Nanobody variants against an HTH MarR-type domain-containing protein

The starting design is a 117-residue nanobody modelled against an HTH MarR-type domain-containing protein from Streptosporangiales. Its CDR2 lies along the target's strands, while CDR3 reaches a neighbouring loop and helix. All structures and binding effects here are computed, and experiments would be needed to confirm them.

Target sequence: MTRGAQTRPGQGRARAYHRDVTTPSSAEPAVWRTLLRAQVLISRRLQALLLAEHDLALGSYEVLRHLGESPNGKLRMNDLADRVLLSRSGLTRLVDRMQREGLVARASCASDARGLFAVLTPAGRARLDAATPTYQQAVREYLLSRLDQDDLEQFGVILDKLADEPACVP

Starting nanobody: EVQLVESGGGLVQPGGSLTLSCAASGFTFSSYTMAWYRQAPGKKRELVAFIDPDDLTGYMDSVKGRFTISRDNAKNSVYLQMNSLRAEDTAVYYCAAVHIPSNKASWGQGTLVTVSS

Backbone model:
Amino acid sequence: MTRGAQTRPGQGRARAYHRDVTTPSSAEPAVWRTLLRAQVLISRRLQALLLAEHDLALGSYEVLRHLGESPNGKLRMNDLADRVLLSRSGLTRLVDRMQREGLVARASCASDARGLFAVLTPAGRARLDAATPTYQQAVREYLLSRLDQDDLEQFGVILDKLADEPACVP
Amino acid sequence: EVQLVESGGGLVQPGGSLTLSCAASGFTFSSYTMAWYRQAPGKKRELVAFIDPDDLTGYMDSVKGRFTISRDNAKNSVYLQMNSLRAEDTAVYYCAAVHIPSNKASWGQGTLVTVSS
Repeated sequence: MTRGAQTRPGQGRARAYHRDVTTPSSAEPAVWRTLLRAQVLISRRLQALLLAEHDLALGSYEVLRHLGESPNGKLRMNDLADRVLLSRSGLTRLVDRMQREGLVARASCASDARGLFAVLTPAGRARLDAATPTYQQAVREYLLSRLDQDDLEQFGVILDKLADEPACVP
Repeated sequence: EVQLVESGGGLVQPGGSLTLSCAASGFTFSSYTMAWYRQAPGKKRELVAFIDPDDLTGYMDSVKGRFTISRDNAKNSVYLQMNSLRAEDTAVYYCAAVHIPSNKASWGQGTLVTVSS
């Protein structure tokens, strides 16, 4: 049942300890909203900076980055969609645009075309390498200007608890 | 020293066929992505087709179904079979070797393909 109205203690004890620790809904929306707001603000700053300095949208940069991190510069389209947190149709539209720009190409098996891959082109690698220092500097400035070393370490631990990453990419 | 030598270019009629070859030396051929690029007068060089070490292939939209890339690791060679050629396929074609993990790329000197009546 919902908790009743908040009752102020009479005399004596206002609150010796957290009175309603078992009512998680009252504090949880504030933390969740702050997390969402922080992510939005950081993403907007990265997007603006990448567009201004490299004419490159953040989503396009993320595609290039995930491909560049893979050992052979390629990922299956479904795996790439999972990594950039887009639906398959959303990724297809983004890759279409990036392919027209020469940054990404599509590949399949010549004799048995199962599964479609996105592949980093040399031009895409050049754009990734050019934009990565800008991206990394911006992320460092946003974090280092706001968090000290202890904060960063604790934040990393907290984020690892929240994140669940796939073990490998085929 | 990395060397890429293209051959097989020439004059061909619209609708005709041509096979380009690229002989490679000076690197571990089987670990590289091999590609064909082309450059028409006044245009930027564009990727035509590629084949990676796992034999995955990709093609630009305008050549899909008409061109076929292949490689022969025993001969350190890559080929581009070009069928149903069109006037807009006229360009200098370049062989390229790209090692994606190290971001190394090397280029050949190019071979001219002219498609004209």

Numbering is sequential along each chain, with no antibody scheme applied. In CDR2, Phe50 rests on target Ala105, Ala107 and Val119, and Asp52 and Asp54 both form salt bridges with target Lys74. Binder Leu56 sits against target Lys74, Ser108, Cys109 and Phe117. In CDR3, Val98 meets target Pro122, Ile100 meets target Asn72, and Asn103 lies against target Arg125 and hydrogen-bonds to target Asp129. Each variant is built on and compared with the template, meaning the best design so far. Substitutions always refer to the binder.

T57I/V98Y changes the threonine whose backbone hydrogen-bonds to that of target Ser108, and the valine on target Pro122. The pair comes out ahead in the prediction and becomes the template. Ile57 keeps the backbone bond and Tyr98 stays on the proline. Isoleucine suits an extended backbone, and aromatic rings stack well on proline, so either substitution could be responsible.

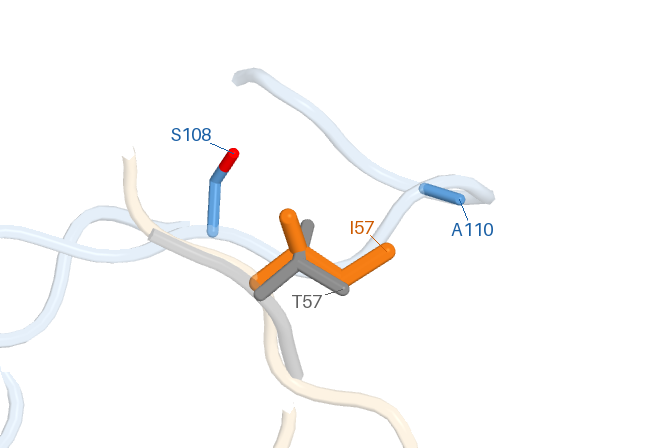
T57I near target Ser108 and Ala110, with the old side chain in gray, the new one in orange and target residues in blue. The close-ups each come from a single predicted structure, whose polar contacts are dashed; the discussion ignores those that don't recur across predictions.

G58A/Y98M adds a methyl group where glycine grazes target Arg106 and Ala107, and replaces the ring on target Pro122. It is far inferior by the score, and the nanobody cannot be placed reliably. Crowding at the strand and loss of the ring are both plausible causes.

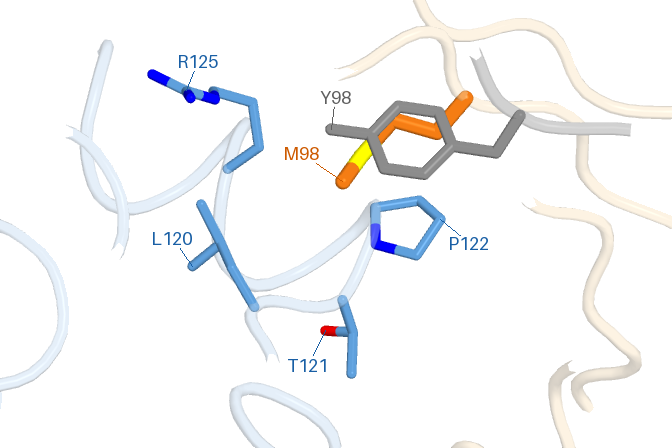
Y98M with target Leu120, Thr121, Pro122 and Arg125.

D54F exchanges one of the two aspartates paired with target Lys74 for phenylalanine. The substitution is predicted to be deleterious. The ring only brushes target Asn72 and Lys74, and although binder Asp55 gains a backbone hydrogen bond with target Ala110, this apparently does not repay the lost salt bridge.

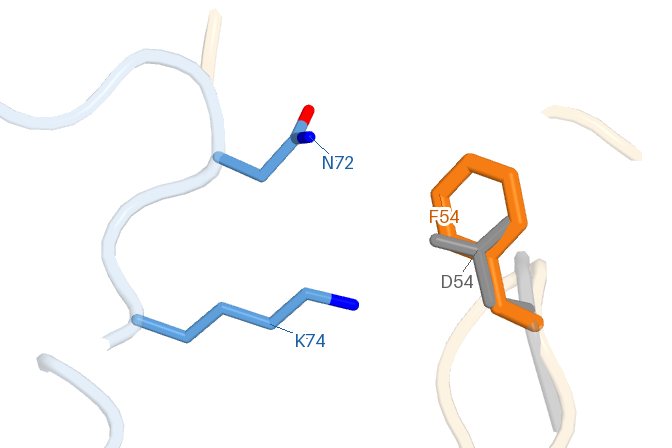
D54F beside target Asn72 and Lys74.

D55G removes a side chain at a position in marginal contact with target Ser108, Cys109 and Ala110. The change is predicted to be neutral, and the template keeps Asp55. Glycine retains only a faint contact with the serine, suggesting that this aspartate adds little to the interface.

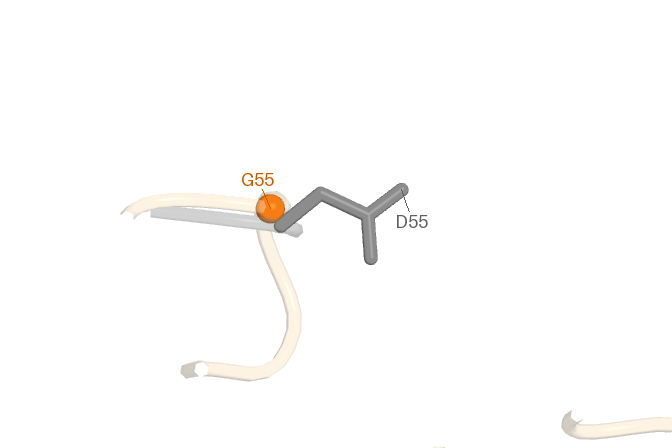
D55G, with no target residue close enough to be drawn.

G58W puts the largest side chain where glycine skims target Arg106 and Ala107. This variant falls far behind in the prediction and has no dependable binding arrangement. There is probably too little room for an indole so near the target strand.

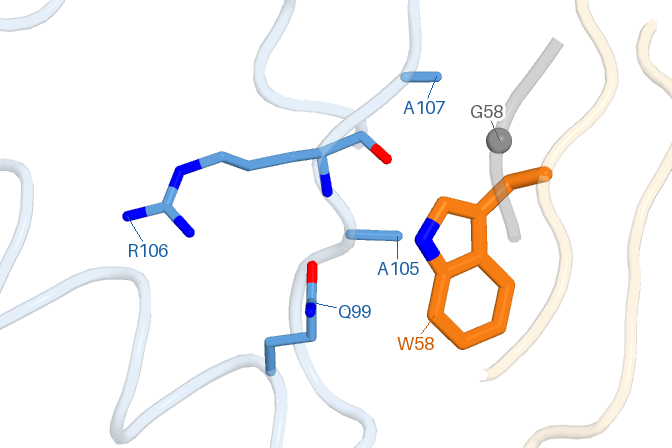
G58W among target Gln99, Ala105, Arg106 and Ala107.

F50Y/D52Y adds a hydroxyl to the ring on target Ala105, Ala107 and Val119, and replaces an aspartate bridged to target Lys74. Together they are predicted to destabilize the complex greatly, leaving its geometry uncertain. A polar group on a nonpolar patch may be costly, as may the missing charge.

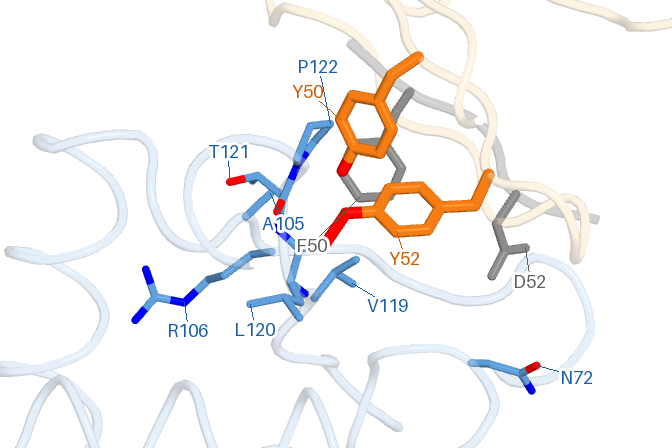
F50Y/D52Y with nearby target residues including Asn72, Ala105 and Val119.

D55T/Y98F alters the aspartate at the edge of target Ser108, Cys109 and Ala110, and strips the hydroxyl from the tyrosine on target Pro122. By the score it is much inferior, with no trustworthy placement. The earlier contacts do not explain so large a loss. The tyrosine hydroxyl may matter, or branched threonine may strain a loop that tolerates glycine.

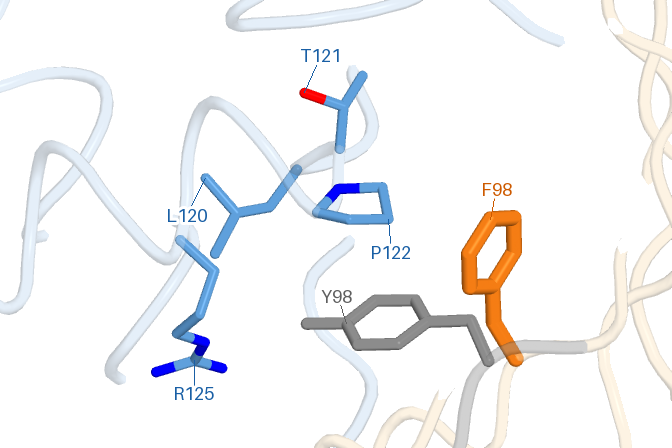
Y98F near target Leu120, Thr121, Pro122 and Arg125.

L56S shortens the leucine nestled among target Lys74, Ser108, Cys109 and Phe117. It is predicted to be strongly deleterious, and no convincing complex emerges. Small, polar serine presumably cannot cover the surface that leucine buries, which points to this leucine as a hydrophobic anchor.

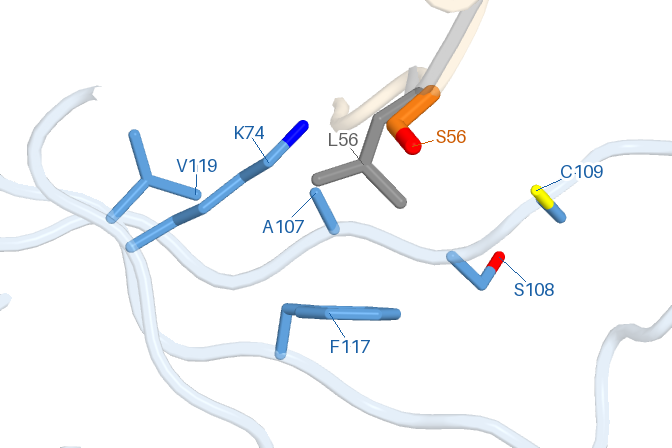
L56S laid onto the template's pose, with target Lys74, Ala107, Ser108, Cys109, Phe117 and Val119.

D52E/Y98D lengthens an acidic partner of target Lys74 and swaps the ring on target Pro122 for a carboxylate. The variant comes out far behind in the prediction, its position on the target unresolved. Aspartate offers proline little nonpolar surface, and glutamate may misplace the charge, but the two effects cannot be separated.

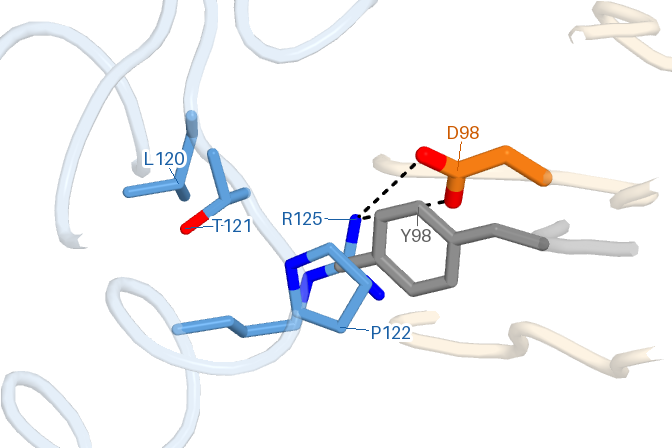
Y98D alongside target Leu120, Thr121, Pro122 and Arg125.

Y98M/I100L replaces the tyrosine on target Pro122 and the isoleucine that, in this template, lies against target Asn72 and Gly73. A large destabilization of the complex is predicted. Met98 still meets the proline and binder Asn103 gains a hydrogen bond to target Asp129, but Leu100 only grazes target Asn72, Leu120 and Arg125. Looser packing on the target loop, loss of the flat ring, or both may account for the result.

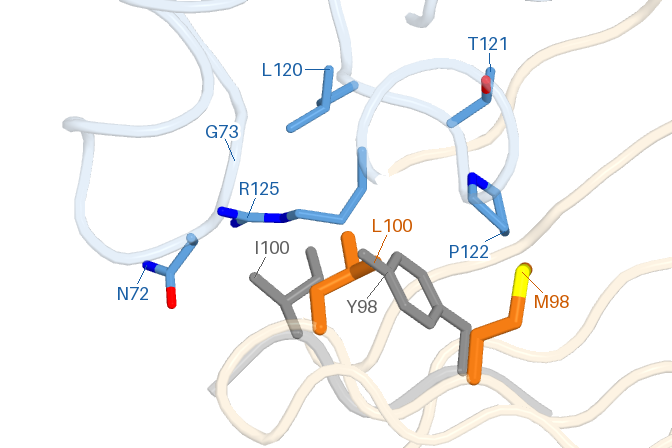
Y98M/I100L with target residues including Asn72, Gly73, Leu120 and Pro122.

G58T/I100Q introduces a branched residue at the glycine near target Arg106 and Ala107, and an amide in place of the isoleucine on target Asn72 and Gly73. The score rates it far inferior, and its contacts cannot be assigned with confidence. Crowding at binder position 58 would fit the alanine and tryptophan variants too, though glutamine may contribute.

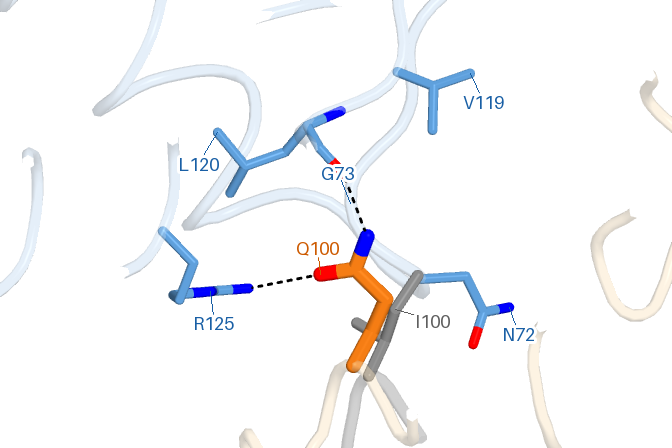
I100Q near target Asn72, Gly73, Val119, Leu120 and Arg125.

F50K/D54E puts lysine in place of the ring covering target Ala105, Ala107 and Val119, and extends an acid paired with target Lys74. The combination is predicted to be highly deleterious and yields no well-defined complex. Burying a charge on the nonpolar patch is a likely cause, although the longer acid could also disturb the salt bridge.

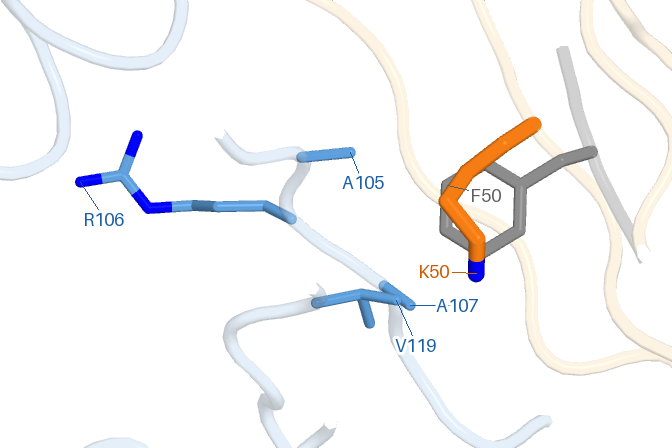
F50K beside target Ala105, Arg106, Ala107 and Val119.

I100H trades the isoleucine against target Asn72 and Gly73 for histidine. This is predicted to stabilize the complex, and it joins T57I/V98Y in the template. His100 keeps both loop contacts and also reaches target Leu120. A flat, partly polar ring probably suits a site that combines a polar loop with a nonpolar neighbour.

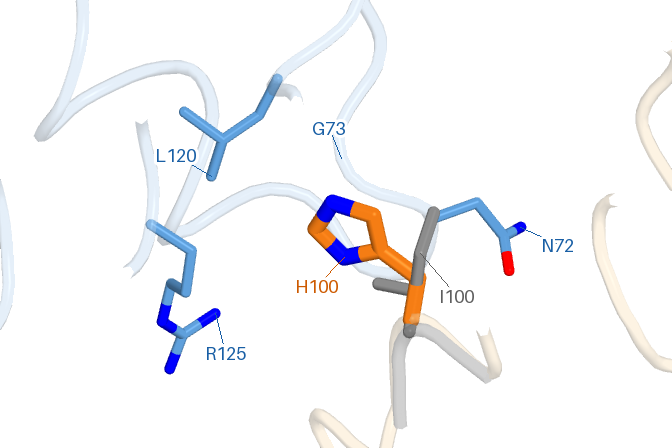
I100H with target Asn72, Gly73, Leu120 and Arg125.

N103I replaces an asparagine that now has only slight contact with target Arg125 and Asp129. It comes out behind the new template in the prediction. Isoleucine does settle against the arginine, but it cannot hydrogen-bond through its side chain, and the added packing may be too little to justify a nonpolar group near two charges.

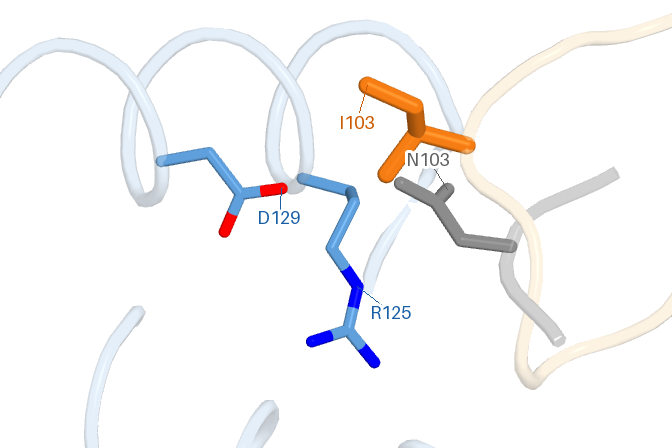
N103I next to target Arg125 and Asp129.

D52F substitutes phenylalanine for an aspartate salt-bridged to target Lys74. The variant is greatly inferior by the score. The ring lies against target Lys74 and Val119, but nonpolar contact seems a poor exchange for the charge pair.

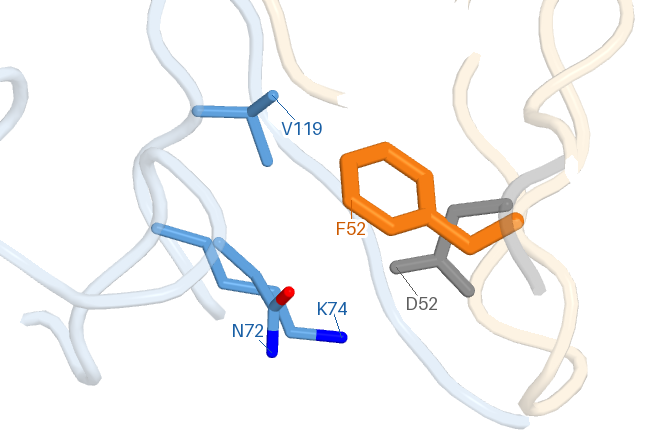
D52F near target Asn72, Lys74 and Val119.

D52W places tryptophan at the same partner of target Lys74. The predicted effect is strongly deleterious. The indole spreads across target Asn72, Lys74 and Val119, so touching more of the target apparently does not make up for removing one of the lysine's counter-charges.

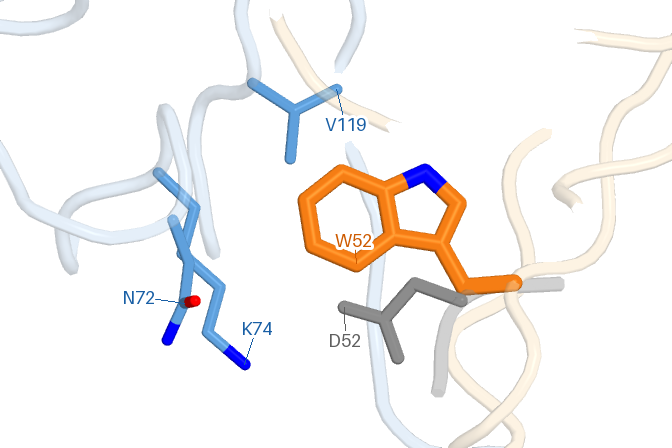
D52W with target Asn72, Lys74 and Val119.

D52Q turns that acid facing target Lys74 into a longer, neutral amide. It is predicted to destabilize the complex, though less than the aromatic replacements. Gln52 hydrogen-bonds to the lysine, which likely preserves part of what the salt bridge provides. Asp52 stays in the template.

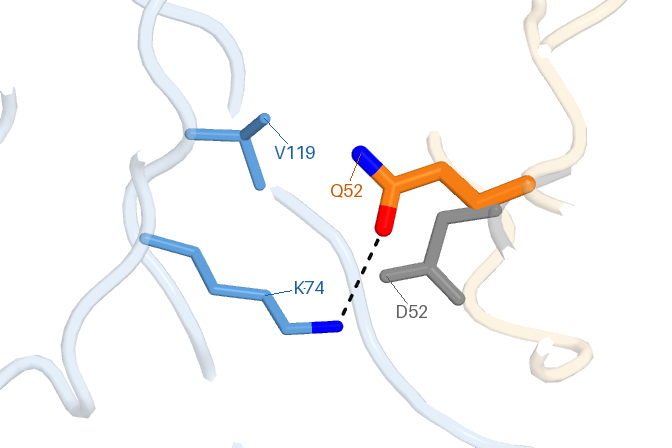
D52Q beside target Lys74 and Val119.

N103Y puts tyrosine where asparagine lightly contacts target Arg125 and Asp129. The substitution is predicted to be beneficial and is kept. Tyr103 fits against target Leu120, Pro122 and Arg125, while binder His100 gains contact with target Pro71 and a hydrogen bond to its backbone. The ring seems to span a surface that isoleucine cannot, and may help seat CDR3 against the target loop.

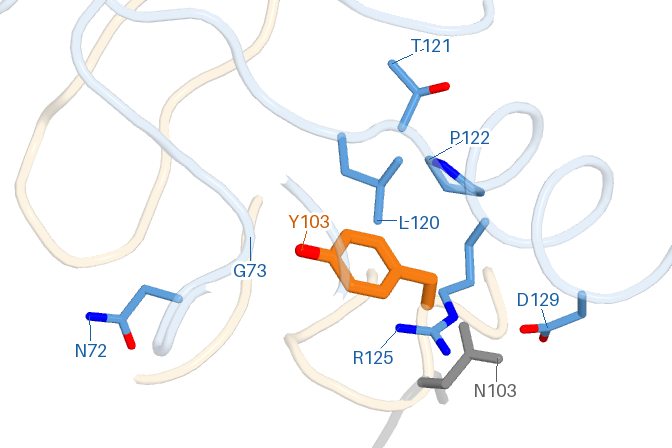
N103Y among target residues including Leu120, Pro122, Arg125 and Asp129.

The best design overall is T57I/V98Y/I100H/N103Y, which comes out far ahead of the starting design in the prediction and has a confidently modelled interface.

Final nanobody: EVQLVESGGGLVQPGGSLTLSCAASGFTFSSYTMAWYRQAPGKKRELVAFIDPDDLIGYMDSVKGRFTISRDNAKNSVYLQMNSLRAEDTAVYYCAAYHHPSYKASWGQGTLVTVSS

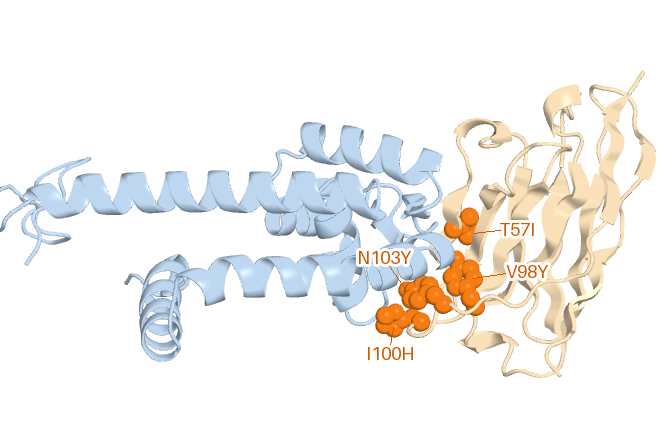
The whole final complex, with the target in pale blue, the binder in pale orange and side chains that differ from the start as orange spheres.

Against this target, the predictions favor a CDR2 that combines charge pairing with nonpolar packing. Binder Asp52 and Asp54 both pair with target Lys74, Phe50 covers target Ala105, Ala107 and Val119, and Leu56 fills the space by target Cys109 and Phe117. Binder position 57 bonds to target Ser108 through its backbone, with either threonine or isoleucine. In CDR3 the predictions favor rings with polar groups: His100 hydrogen-bonds to the backbone of target Pro71 and Gly73, and Tyr103 covers target Leu120, Pro122 and Arg125. Binder Tyr98 also rests on that proline, although its support comes only from paired substitutions.

The predictions argue against removing either acid that faces target Lys74, making binder Leu56 small and polar, or using isoleucine at binder position 103. They also favor leaving binder Gly58, Phe50 and Tyr98 in place, since every variant replacing them falls far behind, though among these only G58W isolates the effect. Binder position 55 can lose its side chain with little predicted consequence.